Target, a DUF4351 domain-containing protein from an unclassified Nostoc (possibly a single domain of it): MKHPLSNVHYNYYDEKIGLHQGIQQGIQQGMQRQLVRLLQRRFGEIPQELVVRLEGESVEKLESLMDTAIAVNSLDEFLQSYN

Starting antibody Fv: VH: QVQLQQSDAELVKPGASVKISCKASGYSITDDMLHWVKQKPEQGLEWIGYILLSWNLIKYNEKFKGKATLTADKSSSTAYMQLNSLTSEDSAVYFCKMSGPHYWGQGTTLTVSS VL: DIVMTQSQKFMSTSLGNRVSVTCKASQNIYESVAWFQQKPGQSPKTLIYSADVRNSGVPDRFTGSGSGTDFTLTINNVQSEDLAEYFCQQYKNDPYTFGGGTKLEIK

Co-folded model of the target and the binder:
Amino acid sequence: MKHPLSNVHYNYYDEKIGLHQGIQQGIQQGMQRQLVRLLQRRFGEIPQELVVRLEGESVEKLESLMDTAIAVNSLDEFLQSYN
Amino acid sequence: QVQLQQSDAELVKPGASVKISCKASGYSITDDMLHWVKQKPEQGLEWIGYILLSWNLIKYNEKFKGKATLTADKSSSTAYMQLNSLTSEDSAVYFCKMSGPHYWGQGTTLTVSS
Amino acid sequence: DIVMTQSQKFMSTSLGNRVSVTCKASQNIYESVAWFQQKPGQSPKTLIYSADVRNSGVPDRFTGSGSGTDFTLTINNVQSEDLAEYFCQQYKNDPYTFGGGTKLEIK
């Protein structure tokens, strides 16, 4: 017997997928902003080309780059590791 | 101790060109963005451009395209700015500046006089 | 181009006082602002970058604050050597642009 919950579950699943994608995009944008902020606080100015490139990176890559940004001693060292 | 040592003051005639140098010691010019800034007494500070050797980037303020040419020599840790077709409007103090260590050169006074 | 506005061209104060130099960006620049001190006949000296990060060797009586479009350089316990002109600069987008400057006088 079909239950009203099956329709709610289907619609909830579709909305949950859309909400999850929105949350993931928000996390990525927030991480990119935090990485840019970290780099600027350690090294001052950074090239706009770097900011734009970071906007396209996955959450996993941004986490790795955050670790790199903490470990390096110069902007050059960060940029070399990014190649 | 990072230092940016600029070349000496220049007195030149209109229409000439000049090449101002900025030598880094205690820090490599490859490590960060190296900027050039123009200062006239009543007009304040203007950003000319930067060179970033790590990614082979040279960026200019549109106002200075054609006027300024930025180069660098990695082996001598020296950046250069050439200013072309000089007029009295180019008379100013020119500074180099490193982003990362936040150091300024001492400035190079350029006087363009007929 | 992002315009940096320092509405106060001159400020006057007494030794030991607290002063605030303000700077307004024409658009959101997050924290991409630096503050410089320039004494007569000298090159600029970077005081603050990233809105609130004090540069090495800068006394802790200099503090920066703000985000977005409104930024402040605060000088606590003003000293005689603080007689200078103070500039802000944005470095969010090229062309990087400076404020017009604020001259601090000490009576």

Numbering is sequential along each chain. Antibody residues are labelled heavy or light, and unlabelled residues belong to the target. All structures and effects on binding were computed, and none was tested experimentally.

The site comprised a loop carrying Glu45, Ile46 and Pro47, together with the surrounding helices. Heavy Lys97 and heavy Ser99 made polar contacts with Glu45, while heavy Met33 lay along the loop. Heavy Leu52 and heavy Trp55 covered a largely nonpolar patch around Leu79, flanked by Glu49 and Asp76. The light chain faced Arg33, Gln40 and Arg41. Each step was compared with the parent sequence, the best design up to that point.

## Step 1: heavy 100

Heavy p.Gly100Ile was predicted to impair binding severely. In CDR-H3, heavy Gly100 had only grazed Phe43, and the variant could not be placed reliably on the target. Glycine permits close approach and unusual backbone angles, either of which a branched isoleucine may have prevented. The change was discarded.

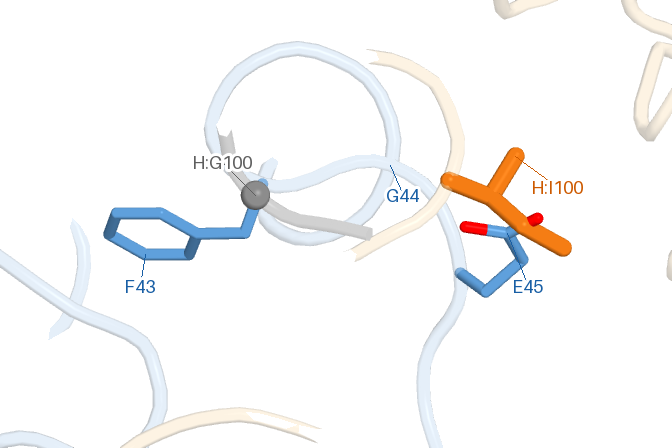
Heavy p.Gly100Ile is overlaid on the parent pose near Phe43, Gly44 and Glu45, with the old side chain gray, the new one orange and target residues blue. Each close-up shows one of several predicted models, with close polar atoms joined by dashes; the text follows the consensus of the predictions, so the two can differ.

## Step 2: light 94

The light p.Asp94Asn variant was predicted to be affinity-neutral. The CDR-L3 aspartate had brushed Gln48, and the asparagine made no persistent contact, suggesting that the charge mattered little here. Heavy His35 gained a hydrogen bond to Glu45 without evident benefit. The parent sequence was retained.

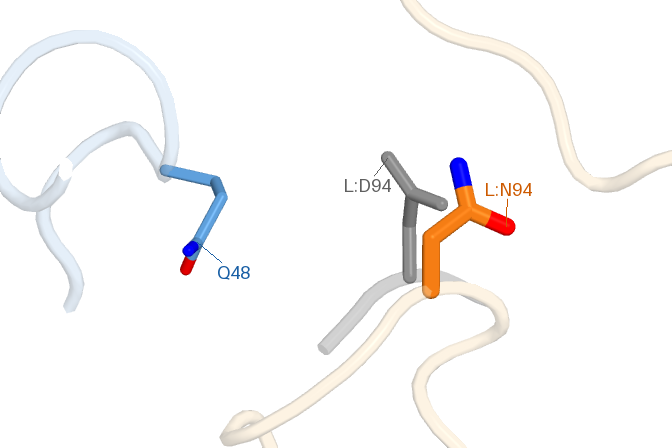
Light p.Asp94Asn is shown with Gln48.

## Step 3: heavy 30 and 55, light 93

For heavy p.Thr30Lys, heavy p.Trp55Arg and light p.Asn93Gln, the computed outcome relative to the parent sequence was a large loss. No dependable complex emerged. Heavy Thr30 (CDR-H1) and light Asn93 (CDR-L3) had been peripheral, whereas heavy Trp55 (CDR-H2) had rested against Glu49, Leu50, Arg53, Leu79 and Tyr82. Replacing its broad ring with a positive charge near Arg53 was the likeliest cause, although this was not isolated. All were discarded.

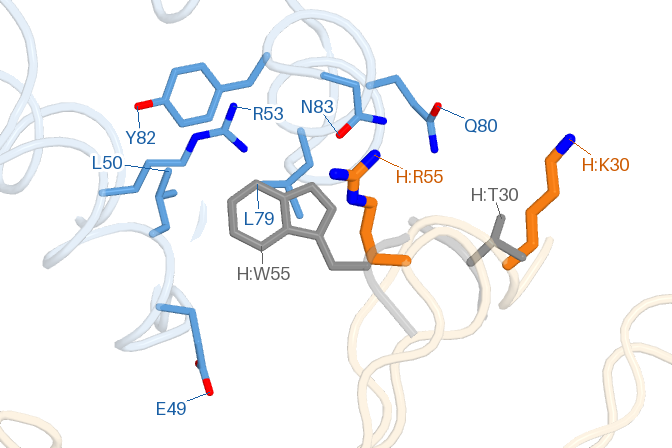
Heavy p.Trp55Arg and p.Thr30Lys are overlaid on the parent pose, with target residues including Leu50, Arg53, Leu79 and Tyr82.

## Step 4: heavy 52, light 50 and 91

The binding prediction for heavy p.Leu52Tyr, light p.Ser50Arg and light p.Tyr91Gln was a loss. Heavy Tyr52 (CDR-H2) kept the contacts with Pro47 and Leu79, reached Leu75 and hydrogen-bonded to Asp76, but heavy Asp31 lost its backbone bond to Asp76. Light Arg50 (CDR-L2) bonded to Gln40, yet gave up the serine's bonds to the Gln40 and Arg41 backbone and brought positive charge near Arg37. Light Gln91 (CDR-L3) touched Glu45 but no longer Gln40. Repulsion and lost backbone bonds may have outweighed the additions, and the set was dropped.

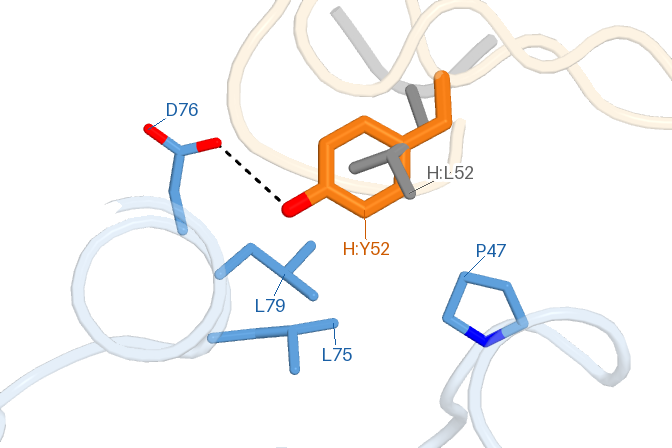
Heavy p.Leu52Tyr is shown with Pro47, Leu75, Asp76 and Leu79.

## Step 5: heavy 99

Modelled engagement of the target by the heavy p.Ser99Thr variant waned sharply. The CDR-H3 serine had hydrogen-bonded to Glu45, and with threonine the binding mode became uncertain. Threonine retains a hydroxyl, but its extra methyl may have hindered the orientation needed for that bond. Serine was kept.

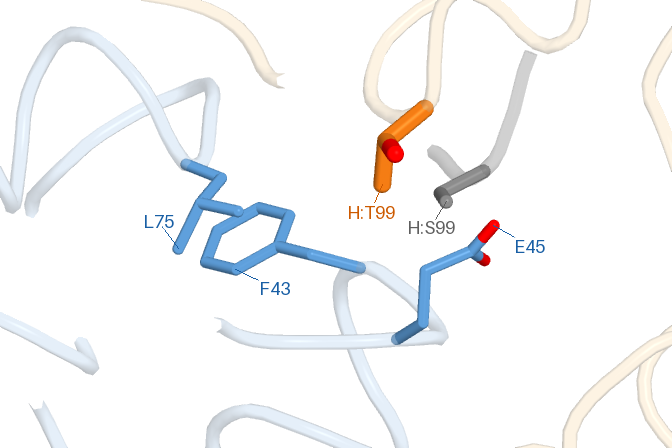
Heavy p.Ser99Thr is shown with Phe43, Glu45 and Leu75.

## Step 6: light 53

In the presence of light p.Val53Gln, predicted binding appeared greatly diminished. The CDR-L2 valine had only skimmed Arg41, yet the longer, polar glutamine left no reliable complex. So slight a contact did not explain the result. The change was discarded.

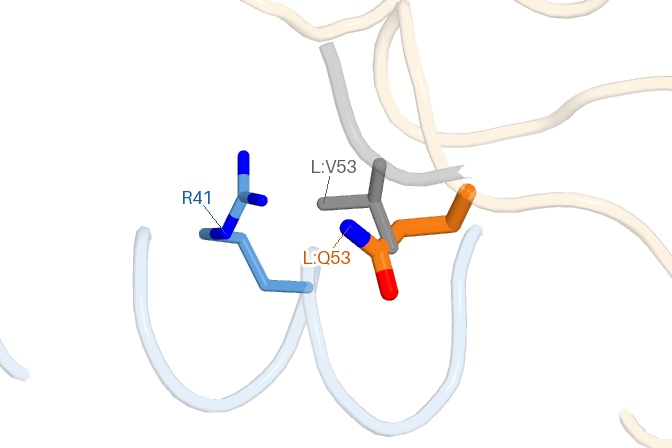
Light p.Val53Gln is shown with Arg41.

## Step 7: light 30, 92 and 93

Light p.Tyr30Glu, p.Lys92Asn and p.Asn93Ser together probably left binding unchanged in the models. Light Tyr30 (CDR-L1) had leaned on Arg33, but glutamate formed no stable pairing there despite its opposite charge. The two CDR-L3 positions lost their faint contacts with Gln48, and light Ser32 lost its bond to Gln40. This edge of the interface seemed tolerant, and the parent sequence stood.

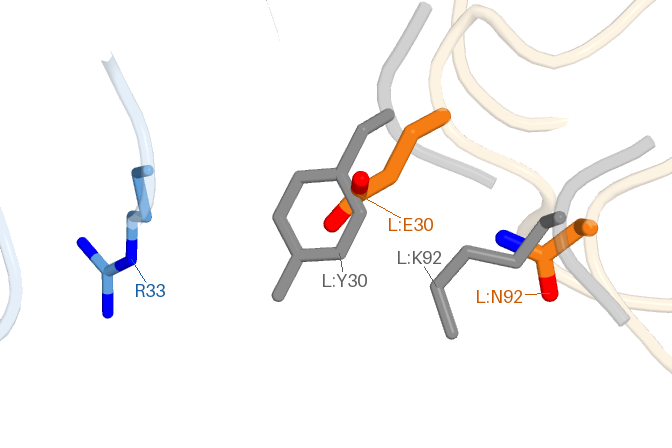
Light p.Tyr30Glu and p.Lys92Asn are shown with Arg33.

## Step 8: heavy 52

Heavy p.Leu52Pro was computed to be a strongly affinity-reducing change. The leucine had contacted both Pro47 and Leu79, and the variant had no well-defined position on the target. Proline is shorter and constrains the backbone, so it may have both vacated this nonpolar patch and distorted CDR-H2. Leucine was kept.

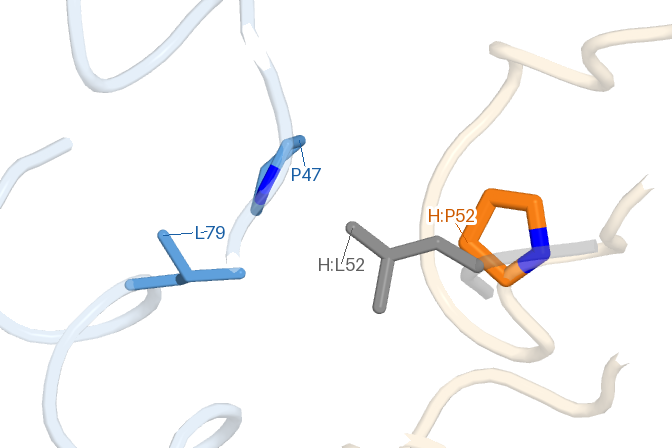
Heavy p.Leu52Pro is overlaid on the parent pose beside Pro47 and Leu79.

## Step 9: heavy 31 and 32

For heavy p.Asp31Glu and p.Asp32Asn, the predicted outcome relative to the parent sequence was a gain. In CDR-H1, heavy Glu31 preserved the backbone bond to Asp76 without the aspartate's close approach of like charges. Heavy Asn32 stayed against Leu75 and added a hydrogen bond to the Phe43 backbone, which an amide can donate and a carboxylate cannot. Either effect could have contributed. Both changes were carried forward.

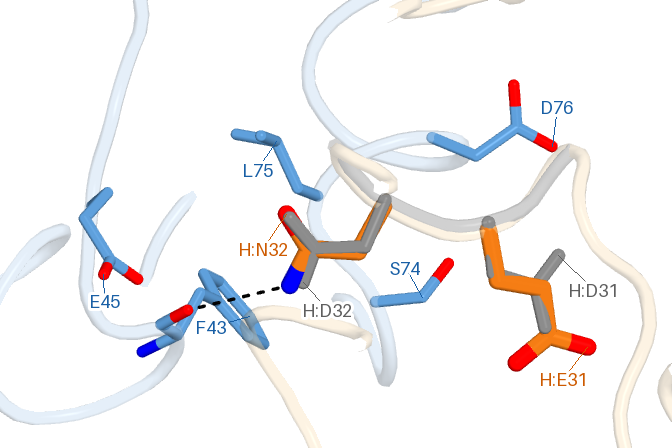
Heavy p.Asp31Glu and p.Asp32Asn are shown with Phe43, Glu45, Ser74, Leu75 and Asp76.

## Step 10: heavy 54, 55 and 102

The binding prediction for heavy p.Ser54Ile, p.Trp55His and p.His102Asn was a large loss. No trustworthy complex was obtained. Isoleucine could not reproduce the hydrogen bond from heavy Ser54 to Asp76, and histidine offered less surface than heavy Trp55 for covering Leu50, Leu79 and Tyr82. Heavy His102 (CDR-H3) had been marginal to Gly44, making the CDR-H2 changes the more plausible causes. None was kept.

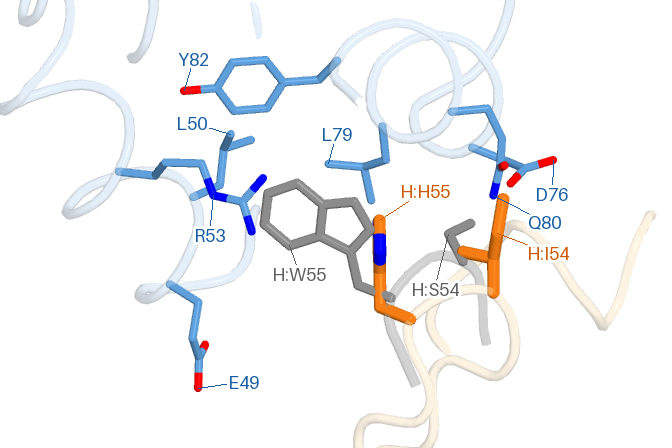
Heavy p.Trp55His and p.Ser54Ile are overlaid on the parent pose, with target residues including Leu50, Asp76, Leu79 and Tyr82.

## Step 11: light 30 and 91

Modelled engagement by the variant carrying light p.Tyr30Gln and p.Tyr91His persisted essentially unchanged. Light Gln30 still met Arg33, and light His91 still met Glu45, suggesting that neither contact required tyrosine. Light Tyr49 gained contacts with Gly44 and the Arg41 backbone, to no net advantage. The parent sequence was retained.

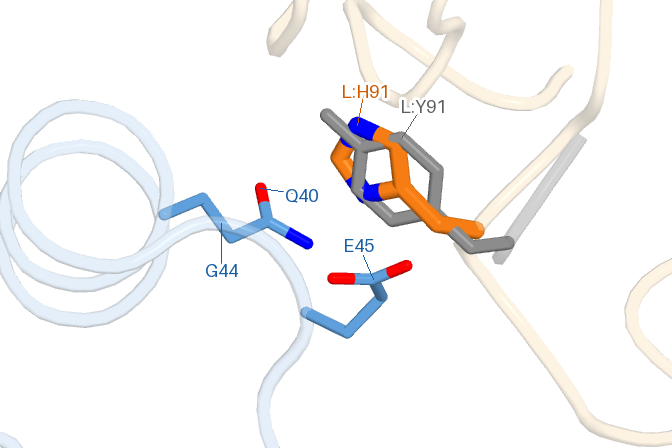
Light p.Tyr91His is shown with Gln40, Gly44 and Glu45.

## Step 12: heavy 99, light 30 and 52

With heavy p.Ser99Thr, light p.Tyr30Ile and light p.Asp52Leu present, predicted binding appeared diminished. A complex was modelled with heavy Thr99 this time, and the threonine touched Glu45 without hydrogen-bonding to it. Light Ile30 lost Arg33, and light Leu52 (CDR-L2) forfeited the aspartate's salt bridge to Arg41. A new bridge from light Glu31 to Arg41 apparently did not offset these losses. The set was discarded.

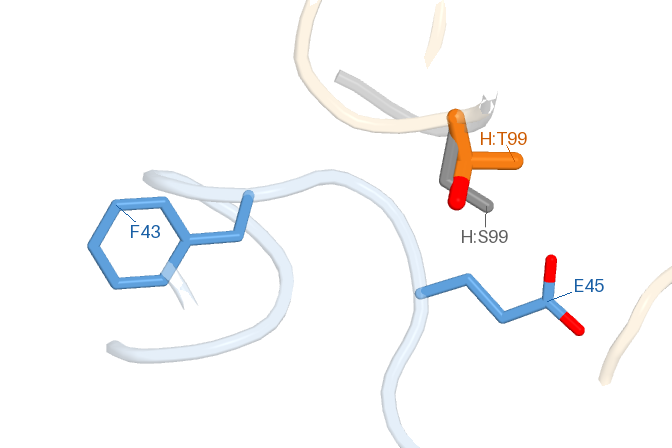
Heavy p.Ser99Thr is shown with Phe43 and Glu45.

## Step 13: light 91

Light p.Tyr91Asn was a probable improvement in predicted binding. Asparagine maintained the contact with Glu45, and heavy His35 gained a hydrogen bond to that glutamate. The same bond had appeared in neutral and weaker variants, so it could not alone explain the gain. A compact polar side chain may have fitted beside Glu45 better than a ring. The change entered the parent sequence.

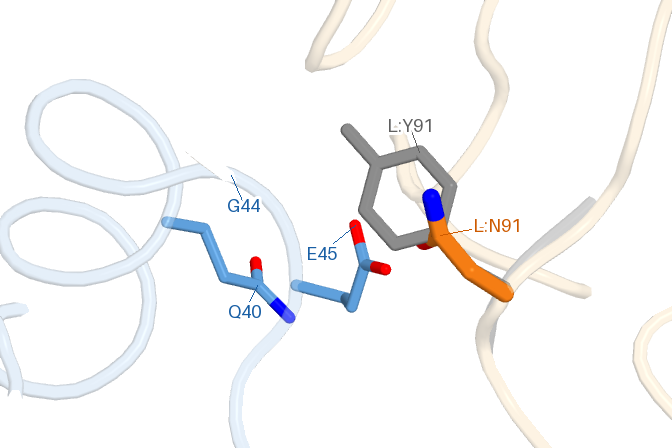
Light p.Tyr91Asn is shown with Gln40, Gly44 and Glu45.

## Step 14: light 49, 91 and 96

The combination of light p.Tyr49Trp, p.Asn91Thr and p.Tyr96Arg was computed to be affinity-enhancing. At framework position light 49, tyrosine had lain against Arg41; tryptophan also covered Gly44 and hydrogen-bonded to the Gln40 and Arg41 backbone. Light Thr91 remained against Glu45. In CDR-L3, light Tyr96 had scarcely reached Ile46, whereas arginine bonded to its backbone and formed a salt bridge with Glu45. Added charge pairing and backbone recognition offered a plausible explanation, though the contributions were not separated. All three were carried forward.

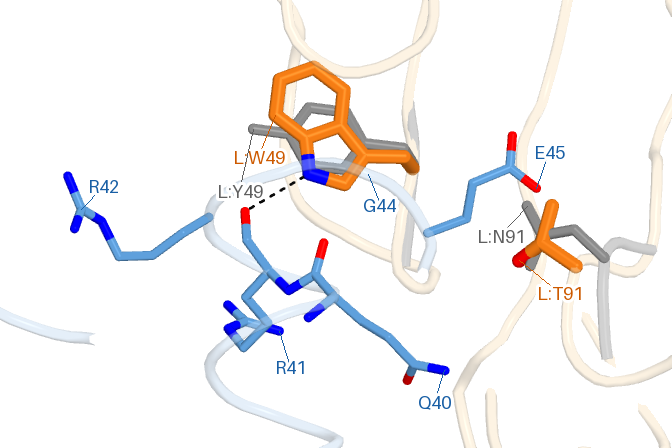
Light p.Tyr49Trp and p.Asn91Thr are shown with Gln40, Arg41, Arg42, Gly44 and Glu45.

## Step 15: heavy 30 and 31, light 50

For heavy p.Thr30Ile, heavy p.Glu31Leu and light p.Ser50Tyr, the computed outcome relative to the parent sequence was a loss. Heavy Ile30 made no lasting contact, and heavy Leu31 kept the backbone bond to Asp76 but left Ser74. Light Tyr50 spread over Arg37, Gln40 and Arg41 without the serine's backbone bonds, while heavy Lys59 lost its salt bridge to Glu49. The added bulk seemed a poor exchange for these polar interactions, and the set was dropped.

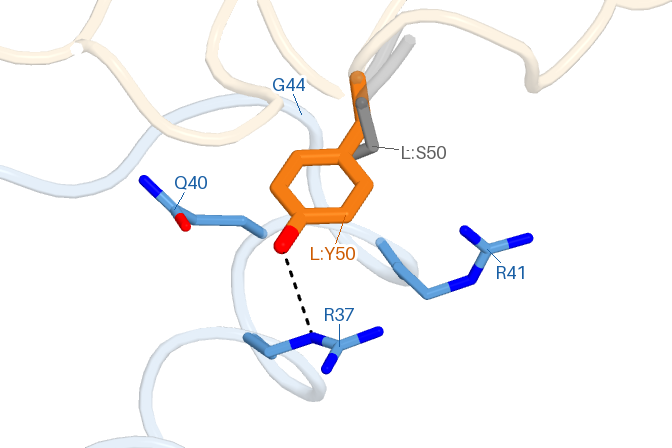
Light p.Ser50Tyr is shown with Arg37, Gln40, Arg41 and Gly44.

## Step 16: light 50, 53 and 94

The binding prediction for light p.Ser50Arg, p.Val53Thr and p.Asp94Asn was a large loss. Light Arg50 again gave up the backbone bonds, and now sat near both Arg37 and Arg41. Light Thr53 lost the valine's contact with Arg41. Light Asn94 kept its hold on Gln48 and removed a like-charge approach to Glu49, so the CDR-L2 changes were the likelier liabilities. None was adopted.

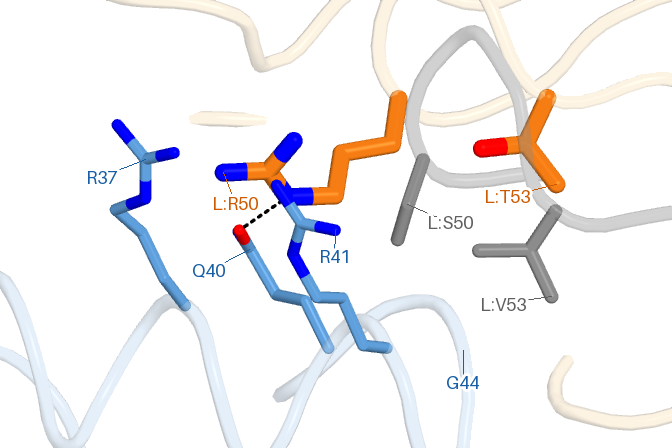
Light p.Ser50Arg and p.Val53Thr are shown with Arg37, Gln40, Arg41 and Gly44.

## Step 17: heavy 50, light 50 and 91

Modelled engagement by the variant carrying heavy p.Tyr50His, light p.Ser50Asn and light p.Thr91Tyr waned markedly. Heavy Tyr50 (CDR-H2) had lightly touched Pro47, Gln48 and Glu49, and histidine only grazed Glu49. Light Asn50, though polar, failed to reproduce the serine's backbone bonds. Light Tyr91 still met Glu45 but restored the ring whose removal had helped in step 13. The light-chain changes may both have contributed, and the parent sequence stood.

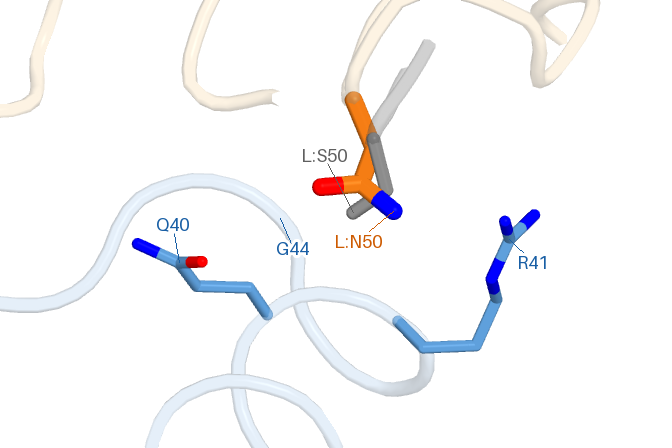
Light p.Ser50Asn is shown with Gln40, Arg41 and Gly44.

## Final design

The best design came from step 14 and was predicted to bind far better than the start, with a confidently modelled interface. It carried heavy p.Asp31Glu and p.Asp32Asn, and light p.Tyr49Trp, p.Tyr91Thr and p.Tyr96Arg.

Final sequence: VH: QVQLQQSDAELVKPGASVKISCKASGYSITENMLHWVKQKPEQGLEWIGYILLSWNLIKYNEKFKGKATLTADKSSSTAYMQLNSLTSEDSAVYFCKMSGPHYWGQGTTLTVSS VL: DIVMTQSQKFMSTSLGNRVSVTCKASQNIYESVAWFQQKPGQSPKTLIWSADVRNSGVPDRFTGSGSGTDFTLTINNVQSEDLAEYFCQQTKNDPRTFGGGTKLEIK

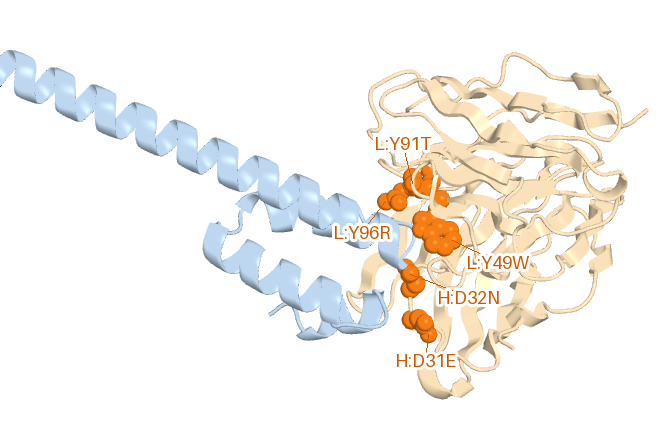
The final complex is shown with the target pale blue, the antibody pale orange and side chains differing from the start as orange spheres.

## What the predictions favored

Around Glu45, the predictions favored positive charges and hydrogen-bond donors: heavy Lys97, His35 and Ser99, and light Arg96. A compact polar residue, asparagine or threonine, suited light 91. Along the adjacent target backbone, the preferred design placed heavy Gly100 and Asn32 at Phe43, and light Trp49 and Ser50 at Gln40 and Arg41.

The patch formed by Pro47, Leu50, Leu79 and Tyr82 was best served by the nonpolar bulk of heavy Leu52 and Trp55. At its edges, heavy Ser54 and the heavy Glu31 backbone bonded to Asp76, and heavy Lys59 paired with Glu49. The arginine-rich helix was matched by acids, with light Glu31 at Arg37 and light Asp52 at Arg41. Light 30 and 92 to 94 appeared comparatively tolerant.

The models argued against isoleucine at heavy 100, threonine at heavy 99, proline at heavy 52 and glutamine at light 53, each tested alone. Less directly, since these came only in combinations, they disfavored replacing heavy Trp55 or enlarging light Ser50, particularly to an arginine facing Arg37 and Arg41.